Side-chain replacements in a nanobody against bacterial ADP-ribosylation/crystallin J1

Target, ADP-ribosylation/crystallin J1 (possibly one domain of the protein): MELFRPVGEKELELIKQAGWRSFPPRLPEQPIFYPVLNARYAGEIAGRWNTKDANSGFKGYVTRFAVEDEYISRFEPHQAGASYHMEYWIPAEELAEFNRHIVGEIEVIQTFE

Starting nanobody (VHH): QLQLVESGGGLVQPGGSLRLSCEASGSISRSDIVAWYRQAPGKQRELVAWIIGGDFTNYADSVKGRFTISRDNAKNTVYLQMNSLRPEDTAIYYCAAPNHPKTDTFDHWGKGTPVTVSS

A model of the two together, with the target as the first chain:
Amino acid sequence: MELFRPVGEKELELIKQAGWRSFPPRLPEQPIFYPVLNARYAGEIAGRWNTKDANSGFKGYVTRFAVEDEYISRFEPHQAGASYHMEYWIPAEELAEFNRHIVGEIEVIQTFE
Amino acid sequence: QLQLVESGGGLVQPGGSLRLSCEASGSISRSDIVAWYRQAPGKQRELVAWIIGGDFTNYADSVKGRFTISRDNAKNTVYLQMNSLRPEDTAIYYCAAPNHPKTDTFDHWGKGTPVTVSS
Repeated sequence: MELFRPVGEKELELIKQAGWRSFPPRLPEQPIFYPVLNARYAGEIAGRWNTKDANSGFKGYVTRFAVEDEYISRFEPHQAGASYHMEYWIPAEELAEFNRHIVGEIEVIQTFE
Repeated sequence: QLQLVESGGGLVQPGGSLRLSCEASGSISRSDIVAWYRQAPGKQRELVAWIIGGDFTNYADSVKGRFTISRDNAKNTVYLQMNSLRPEDTAIYYCAAPNHPKTDTFDHWGKGTPVTVSS
């Protein structure tokens, strides 16, 4: 299944350091990892929020990646606004397992500043 | 502006129960995620439980089966029902939420409510 995630410059650097194969562990104050189901939603966040956020370096990136279908079927997608605002709510303690089910590499498909 | 106020802490004997409340005023994110954290003396703050919406929940292993997080949307209040309390549950309990609906980071925190479990 193809998924997307908007990231700032710091998270992108950690993805690079991990060889483009995994997202970085969550900090204690980050209890949920939010992959989203479409590039439009990810682009909205990266373009509007990450570009205004100092911790993101005032830059937003849309990443694209795939996960194994059987694995992601354990979770339900949730609507978080408009009909295209579809996302998964992955508990932070599940992220290590989530990363092991990523297929191929995490790609940057869009950049905002 | 989001404000979070905890209440319901106190002194209780082992095996007892308390119900904590987190009352929110102002706008919570559209996900409506609220979490309870706790910090014991000399330890790092740790996640206890979170709730999104009215019924999507998660618990730390140390509290599963004993604690229940719930929400009353009409009162904009999140509860933590704590049963079968142990001395190890002694801590200051905080509710927390993100200040923007699309950030991963919880950066709005209540002032905390102390819970002491002691004979």

The site lay largely on target loops. It offered nonpolar surface at Pro31, Ile32, Tyr34, Trp89 and Pro91, a helical patch at Tyr41, Ile45 and Trp49, and charges including Arg5, Arg26, Glu29, Glu87 and Glu93. The nanobody met it with all three binding loops (CDR1, CDR2 and CDR3) and part of its framework.

Structures and outcomes alike were computed, with binding judged from modelled interfaces rather than measured. Residues are numbered sequentially along each chain, without an antibody numbering scheme. Each variant was made from and compared with the template, the best design up to that point, which was initially the starting nanobody.

1. The replacements p.Arg30Asn, p.Phe56Val and p.Thr103Val, one in each CDR, gave a poorer predicted binder. In the template, binder Arg30 formed a salt bridge with target Glu87, binder Phe56 lay against target His78 and Trp89, and binder Thr103 touched target Trp49. Asparagine lacks the charge for that bridge, and valine has less reach than phenylalanine. The variant could not be placed reliably on the target, so its contacts remained unknown.

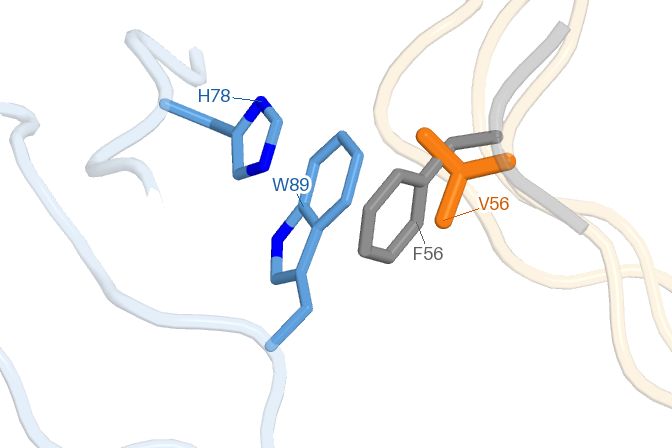
The replacement p.Phe56Val beside target His78 and Trp89, with the old side chain gray, the new one orange and target residues blue. Each close-up shows one of several predicted models, with close polar atoms joined by dashes; the text goes by what most predictions agree on, which may be fewer bonds.

2. Combining p.Ile52Pro in CDR2 with p.Lys102Arg in CDR3 was predicted to be severely damaging. Binder Ile52 had rested on target Ile32 and Trp89, while binder Lys102 hydrogen-bonded to target Tyr41 and lay along target Ile45. No trustworthy complex emerged. Proline restricts the backbone and may have distorted CDR2, although the larger head of arginine could also have contributed.

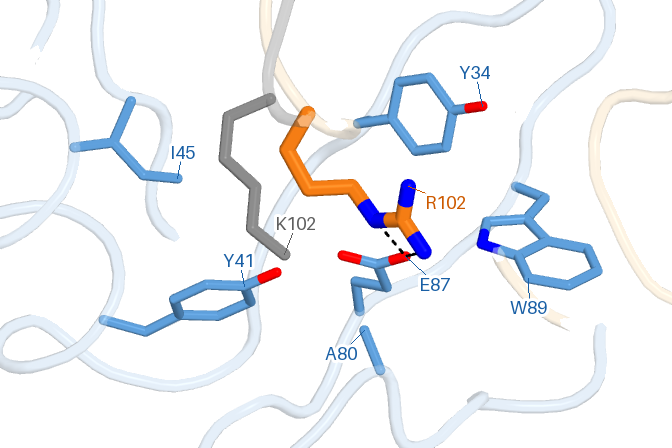
The replacement p.Lys102Arg among target residues including Tyr34, Tyr41 and Ile45.

3. Within CDR2, p.Trp50Tyr and p.Ile52Tyr were expected to hurt greatly. The original pair covered target Ile32, Trp89 and Pro91, whereas the variant had no dependable binding geometry. Shrinking one side chain, enlarging the other and adding two hydroxyls plausibly spoiled the fit to this nonpolar surface.

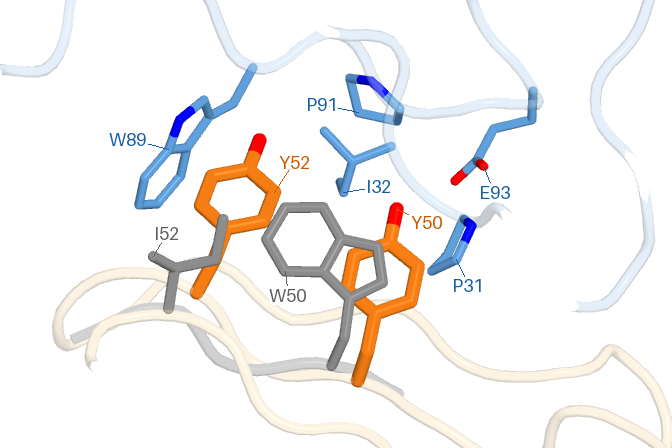
The replacements p.Trp50Tyr and p.Ile52Tyr near target Ile32, Trp89 and Pro91.

4. A variant carrying p.Ile52Phe, p.Thr103Tyr and p.Phe106Met was a far poorer predicted binder. In CDR3, Phe106 had leaned on target Glu29 and Pro31. With the variant's placement uncertain, one possible explanation was crowding, since new rings stood where binder Ile52 had met target Ile32 and binder Thr103 had met target Trp49. The starting design remained the template.

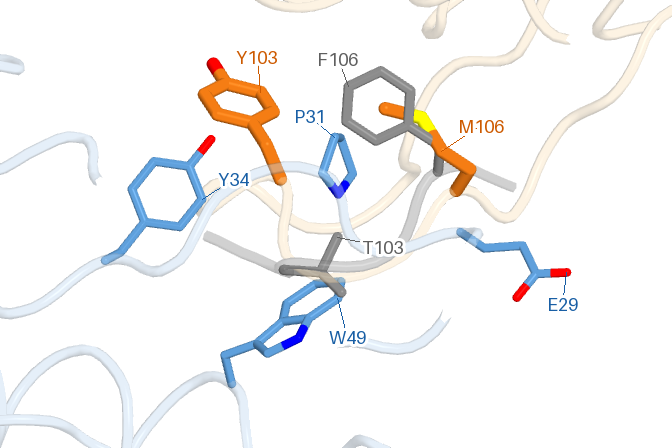
The replacements p.Phe106Met and p.Thr103Tyr with target Glu29, Pro31, Tyr34 and Trp49.

5. Together, p.Ile33Leu in CDR1 and p.Thr105Asn and p.Phe106Leu in CDR3 were predicted to be highly advantageous, and all three entered the template. Binder Leu33 still touched target Ile32, and binder Asn105 preserved the hydrogen bond to target Gln30. Binder Leu106 kept the backbone-to-backbone hydrogen bond with target Glu29 and the contact with target Pro31, though in this model it no longer pressed against Glu29. Such similar contacts did not explain the large gain. A better fit of shapes was possible, but no single replacement could be credited.

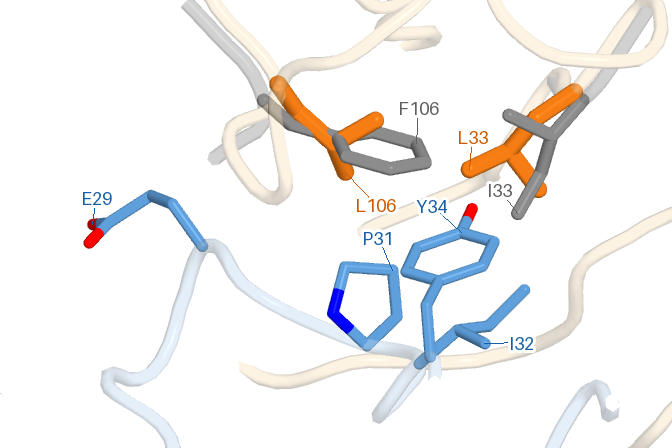
The replacements p.Phe106Leu and p.Ile33Leu with target Glu29, Pro31, Ile32 and Tyr34.

6. The set p.Arg30Leu, p.Leu33Tyr and p.Asp104Asn was expected to hurt badly. Asp104, in the binder's CDR3, had formed salt bridges with target Arg5 and Arg26, and binder Arg30 had paired with target Glu87. Both binder charges were removed, while a bulky ring replaced the leucine beside target Ile32. Any of these changes might explain why no convincing complex was obtained.

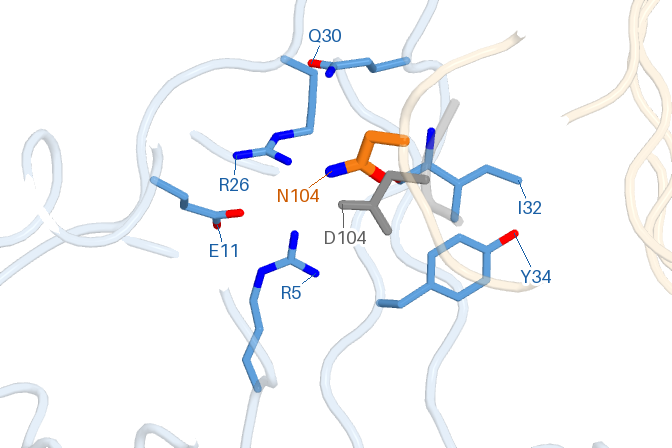
The replacement p.Asp104Asn near target Arg5, Glu11, Arg26 and Gln30.

7. With p.Ile52Leu, p.His100Tyr and p.Asp104Gln, the nanobody became a poorer predicted binder. Its Leu52 retained contact with target Ile32 and Trp89. In CDR3, however, Tyr100 only grazed target Trp49, where histidine had rested, and binder Lys102 lost its contact with the same ring. Binder Gln104 reached target Arg5 and Arg26 through hydrogen bonds instead of salt bridges. Lost charge pairing and thinner coverage of the tryptophan were both plausible costs.

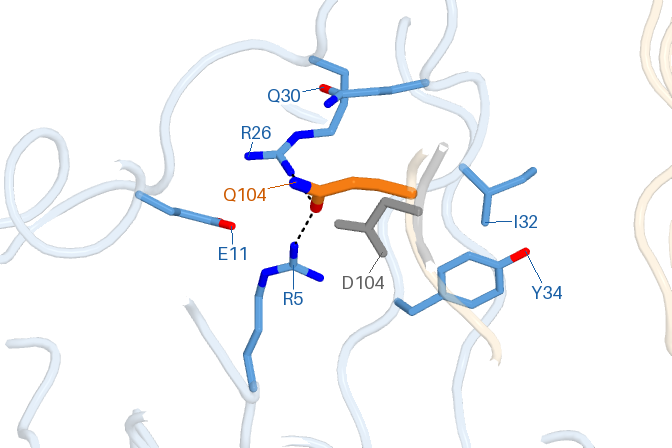
The replacement p.Asp104Gln near target Arg5, Glu11, Arg26 and Gln30.

8. Pairing p.Phe56Ser with p.Leu106Tyr was predicted to be very damaging. Serine removed the ring that had faced target His78 and Trp89, and tyrosine brought a larger, more polar side chain to the position beside target Pro31. The binding arrangement was too uncertain to show which mattered.

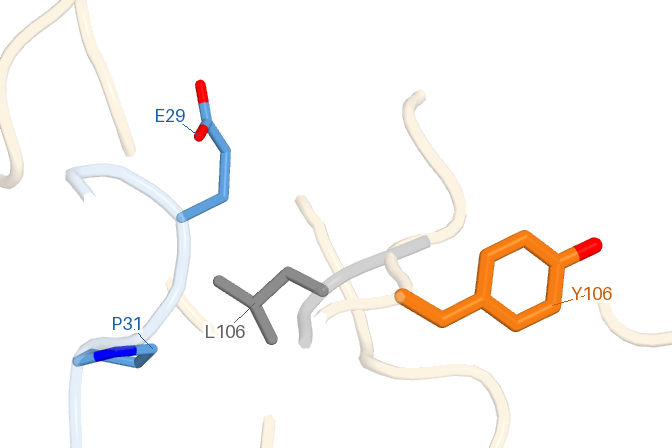
The replacement p.Leu106Tyr, overlaid on the template's pose, with target Glu29 and Pro31.

9. The replacements p.Ser31Trp, p.Trp50Asp and p.His100Tyr produced a much poorer predicted binder. In CDR1, the small Ser31 had sat against target Trp89, perhaps leaving little room for tryptophan. Binder Trp50 had covered target Ile32 and Pro91, a surface ill suited to a charged aspartate, and binder His100 had touched target Trp49. No reliable model of the new contacts was available to test these explanations.

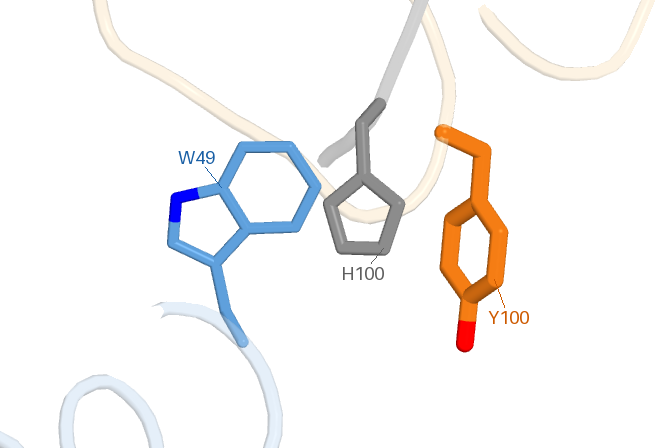
The replacement p.His100Tyr, overlaid on the template's pose, beside target Trp49.

10. Introducing p.Leu33Val and p.Leu106Ser was expected to hurt substantially. The two binder leucines had covered the adjacent target residues Ile32 and Pro31, respectively. Shorter side chains probably covered this nonpolar stretch less well, although the variant's position on the target was unresolved.

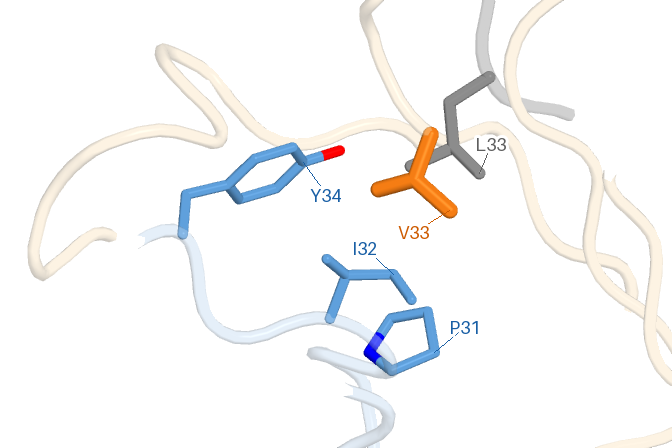
The replacement p.Leu33Val with target Pro31, Ile32 and Tyr34.

11. The pair p.Arg30Ser and p.Asn105Glu was predicted to be damaging. Binder Arg30 had engaged target Tyr34 and Glu87, but serine made no lasting contact. Binder Glu105 lost the hydrogen bond to target Gln30 and merely brushed that residue and target Glu29 and Asn55. Binder Lys102 gained a salt bridge with target Glu87 while leaving target Trp49, an exchange that apparently did not cover the losses.

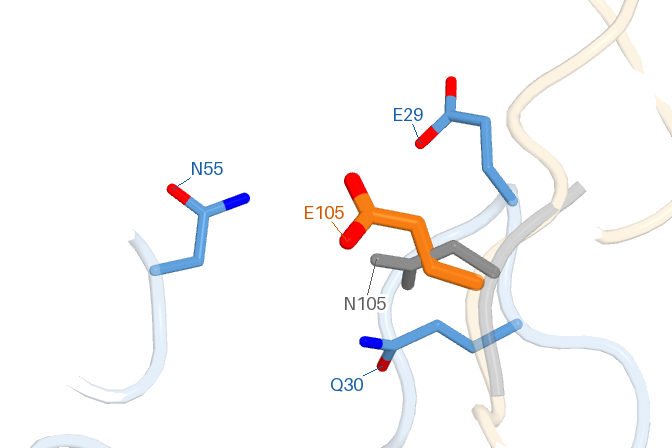
The replacement p.Asn105Glu with target Glu29, Gln30 and Asn55.

12. The combination of p.Ser31Ala, p.Leu33Met and p.Phe56Leu was predicted to be tolerated, with about the same outcome as the template, which was kept. Binder Ala31 still met target Trp89, and binder Met33 reached target Pro31 as well as Ile32. Binder Leu56 scarcely reached target His78 and Trp89, and binder Asp104 lost contact with target Gln30. Either these changes mattered little, or gains and losses cancelled.

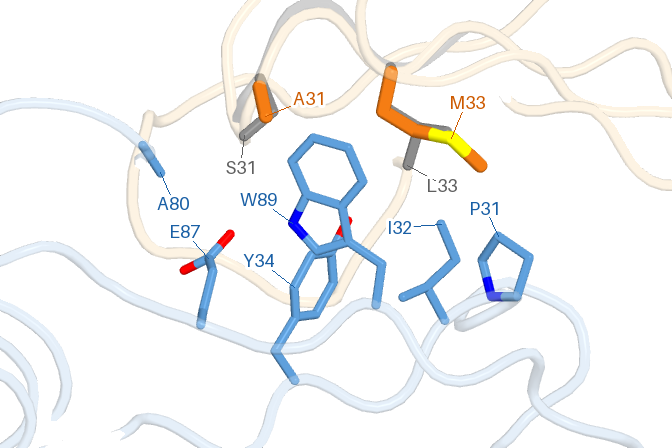
The replacements p.Leu33Met and p.Ser31Ala near target Pro31, Ile32, Glu87 and Trp89.

13. A variant with p.Gly54Asp, p.Asn105Pro and p.Leu106Phe was a far poorer predicted binder. Gly54 in CDR2 had no stable contact with the target, but its flexibility may have served the loop. Proline lacks the side-chain amide of binder Asn105, which had bonded to target Gln30. The variant could not be positioned with confidence, and restoring binder Phe106 seemed unlikely to explain that alone, because the starting design had accommodated it.

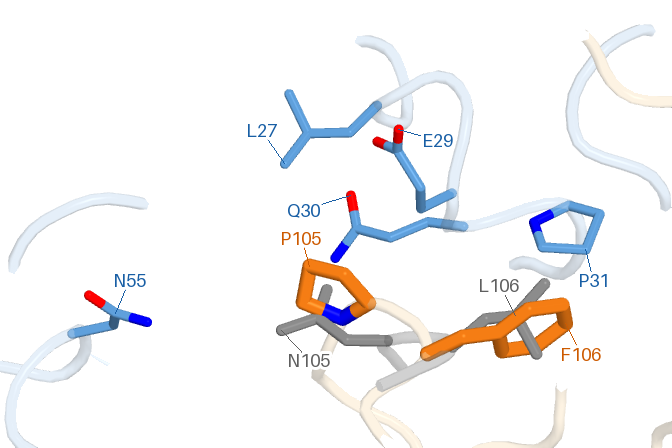
The replacements p.Leu106Phe and p.Asn105Pro near target Glu29, Gln30 and Pro31.

14. Combining p.Phe56Glu with p.Lys102Gln was expected to help, and both were carried into the template. Binder Glu56 hydrogen-bonded to target His78, replacing the ring's contacts with target His78 and Trp89. Binder Gln102 gave up target Tyr41 but stayed against target Ile45 and Trp49. Elsewhere, binder Arg30 gained a backbone hydrogen bond with target Tyr34. The new polar contacts may have outweighed those lost, but neither replacement was tested alone.

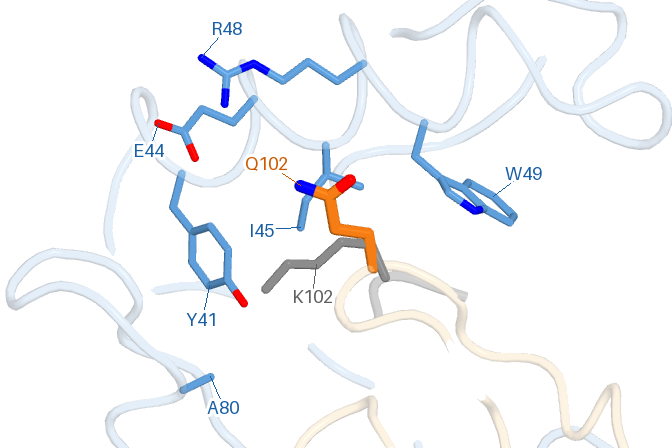
The replacement p.Lys102Gln near target Tyr41, Ile45, Arg48 and Trp49.

15. The replacements p.Arg30Lys and p.Glu56Arg yielded a poorer predicted binder. Although still positive, binder Lys30 held neither target Tyr34 nor Glu87, suggesting that arginine's reach and flat guanidinium group mattered beyond charge. Binder Arg56 kept a hydrogen bond to target His78, though a cost from reversing its charge could not be excluded.

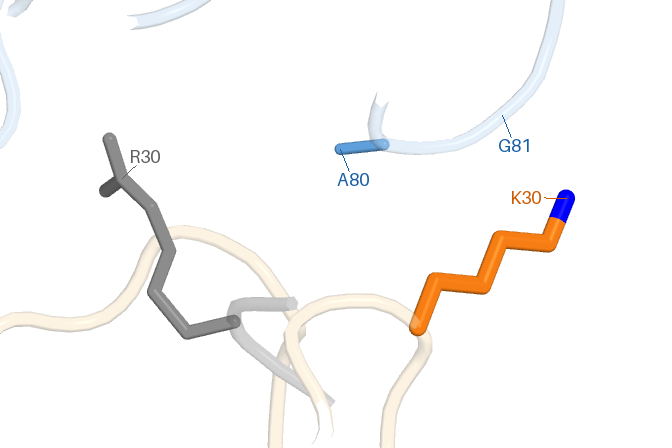
The replacement p.Arg30Lys near target Ala80 and Gly81, with the template overlaid on the variant's pose.

16. Together, p.Arg30Ser, p.Asp104Glu and p.Asn105Trp were predicted to be strongly damaging. Binder Ser30 bonded to the backbone of target Ala80 instead of engaging target Tyr34 and Glu87. Binder Glu104 kept the salt bridges and added contacts with target Gln30 and Tyr34, but approached the like charge of target Glu11. Binder Trp105 lay on target Leu27, Glu29 and Gln30 without the former hydrogen bond. Meanwhile, binder Ser31 lost target Glu87 and Trp89, and binder Gln102 lost target Trp49. The added contacts apparently failed to offset these scattered losses.

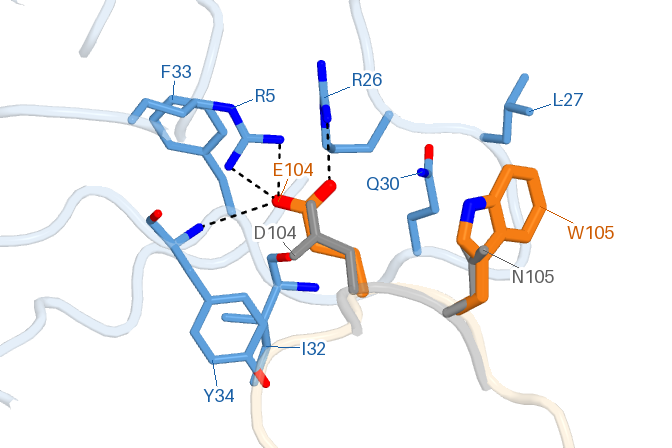
The replacements p.Asp104Glu and p.Asn105Trp near target Arg5, Arg26, Leu27, Gln30 and Tyr34.

17. The set p.Arg30Ser, p.Leu33Asp and p.Gln102Lys was expected to hurt severely. No credible bound arrangement was found. Lysine had occupied binder position 102 in earlier templates, so the likelier causes were removing the arginine that held target Tyr34 and Glu87 and placing a charge beside the nonpolar target Ile32.

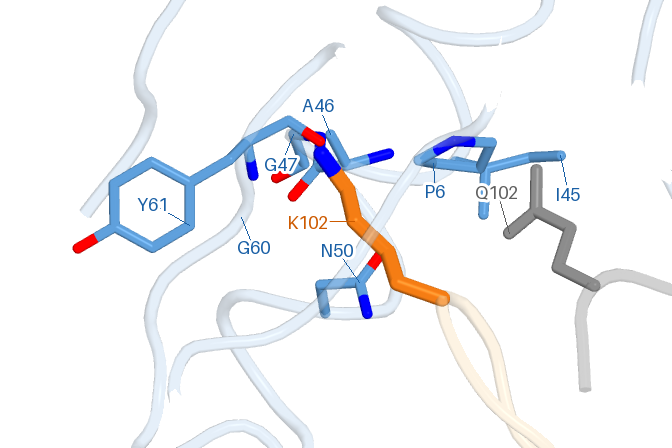
The replacement p.Gln102Lys, overlaid on the template's pose, with target residues including Ile45, Ala46 and Asn50.

18. With p.Asn58Arg in CDR2 and p.Asp104Asn, the design was a much poorer predicted binder. Its Asn58 had hydrogen-bonded to target Glu93, whereas arginine formed salt bridges with target Glu93 and Glu94 and touched target Pro91. Binder Asn104 rested on target Tyr34 without the bridges to target Arg5 and Arg26, and binder Arg30 lost its backbone hydrogen bond with that tyrosine. New salt bridges in CDR2 seemingly could not substitute for those lost in CDR3.

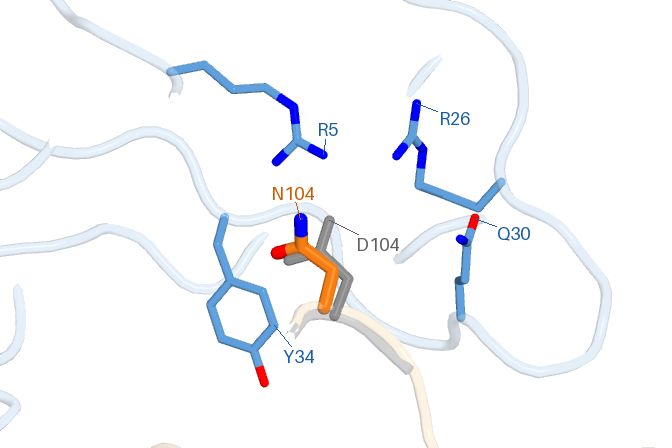
The replacement p.Asp104Asn with target Arg5, Arg26, Gln30 and Tyr34.

The best design overall was variant 14, which carried p.Ile33Leu, p.Phe56Glu, p.Lys102Gln, p.Thr105Asn and p.Phe106Leu. It was a far better predicted binder than the starting nanobody, and its interface was modelled with confidence.

Final sequence: QLQLVESGGGLVQPGGSLRLSCEASGSISRSDLVAWYRQAPGKQRELVAWIIGGDETNYADSVKGRFTISRDNAKNTVYLQMNSLRPEDTAIYYCAAPNHPQTDNLDHWGKGTPVTVSS

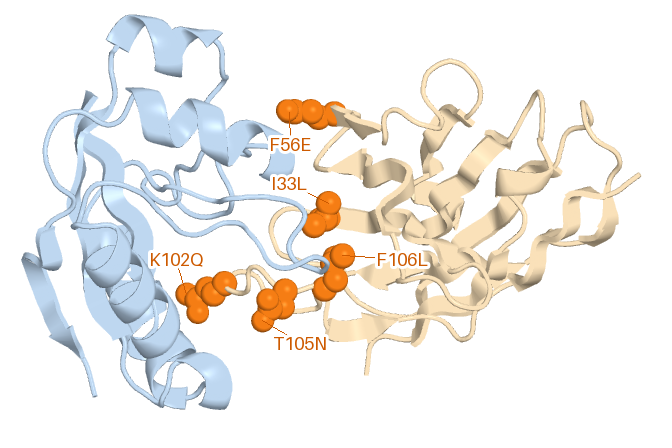
The whole final complex, with the target pale blue, the binder pale orange and side chains that differ from the start as orange spheres.

The predictions favored nonpolar coverage of target Pro31, Ile32, Trp89 and Pro91, supplied by binder Leu33, Trp50, Ile52 and Leu106. They also favored two charged anchors: binder Asp104 for target Arg5 and Arg26, and binder Arg30 for target Glu87 and Tyr34. Every variant that altered either anchor fared worse, even when the charge was kept.

Around these, the favored design covered target Trp49 with binder His100, Gln102 and Thr103. The binder's polar Asn105, Glu56 and Asn58 hydrogen-bonded to target Gln30, His78 and Glu93, respectively, while framework Tyr37, Arg45 and Trp109 engaged the target's Pro28–Glu29 segment. There was some latitude in the binder: position 56 did not need a ring, and alanine at 31 and methionine at 33 were tolerated in combination.

The predictions argued against putting aspartate at binder positions 33 or 50, rings at 52, proline at 52 or 105, and tyrosine or shortened side chains at 33 or 106. Because every variant combined replacements, these preferences remained inferences about individual positions. Overall, they favored modest changes of shape that preserved the nonpolar contacts and both charged anchors.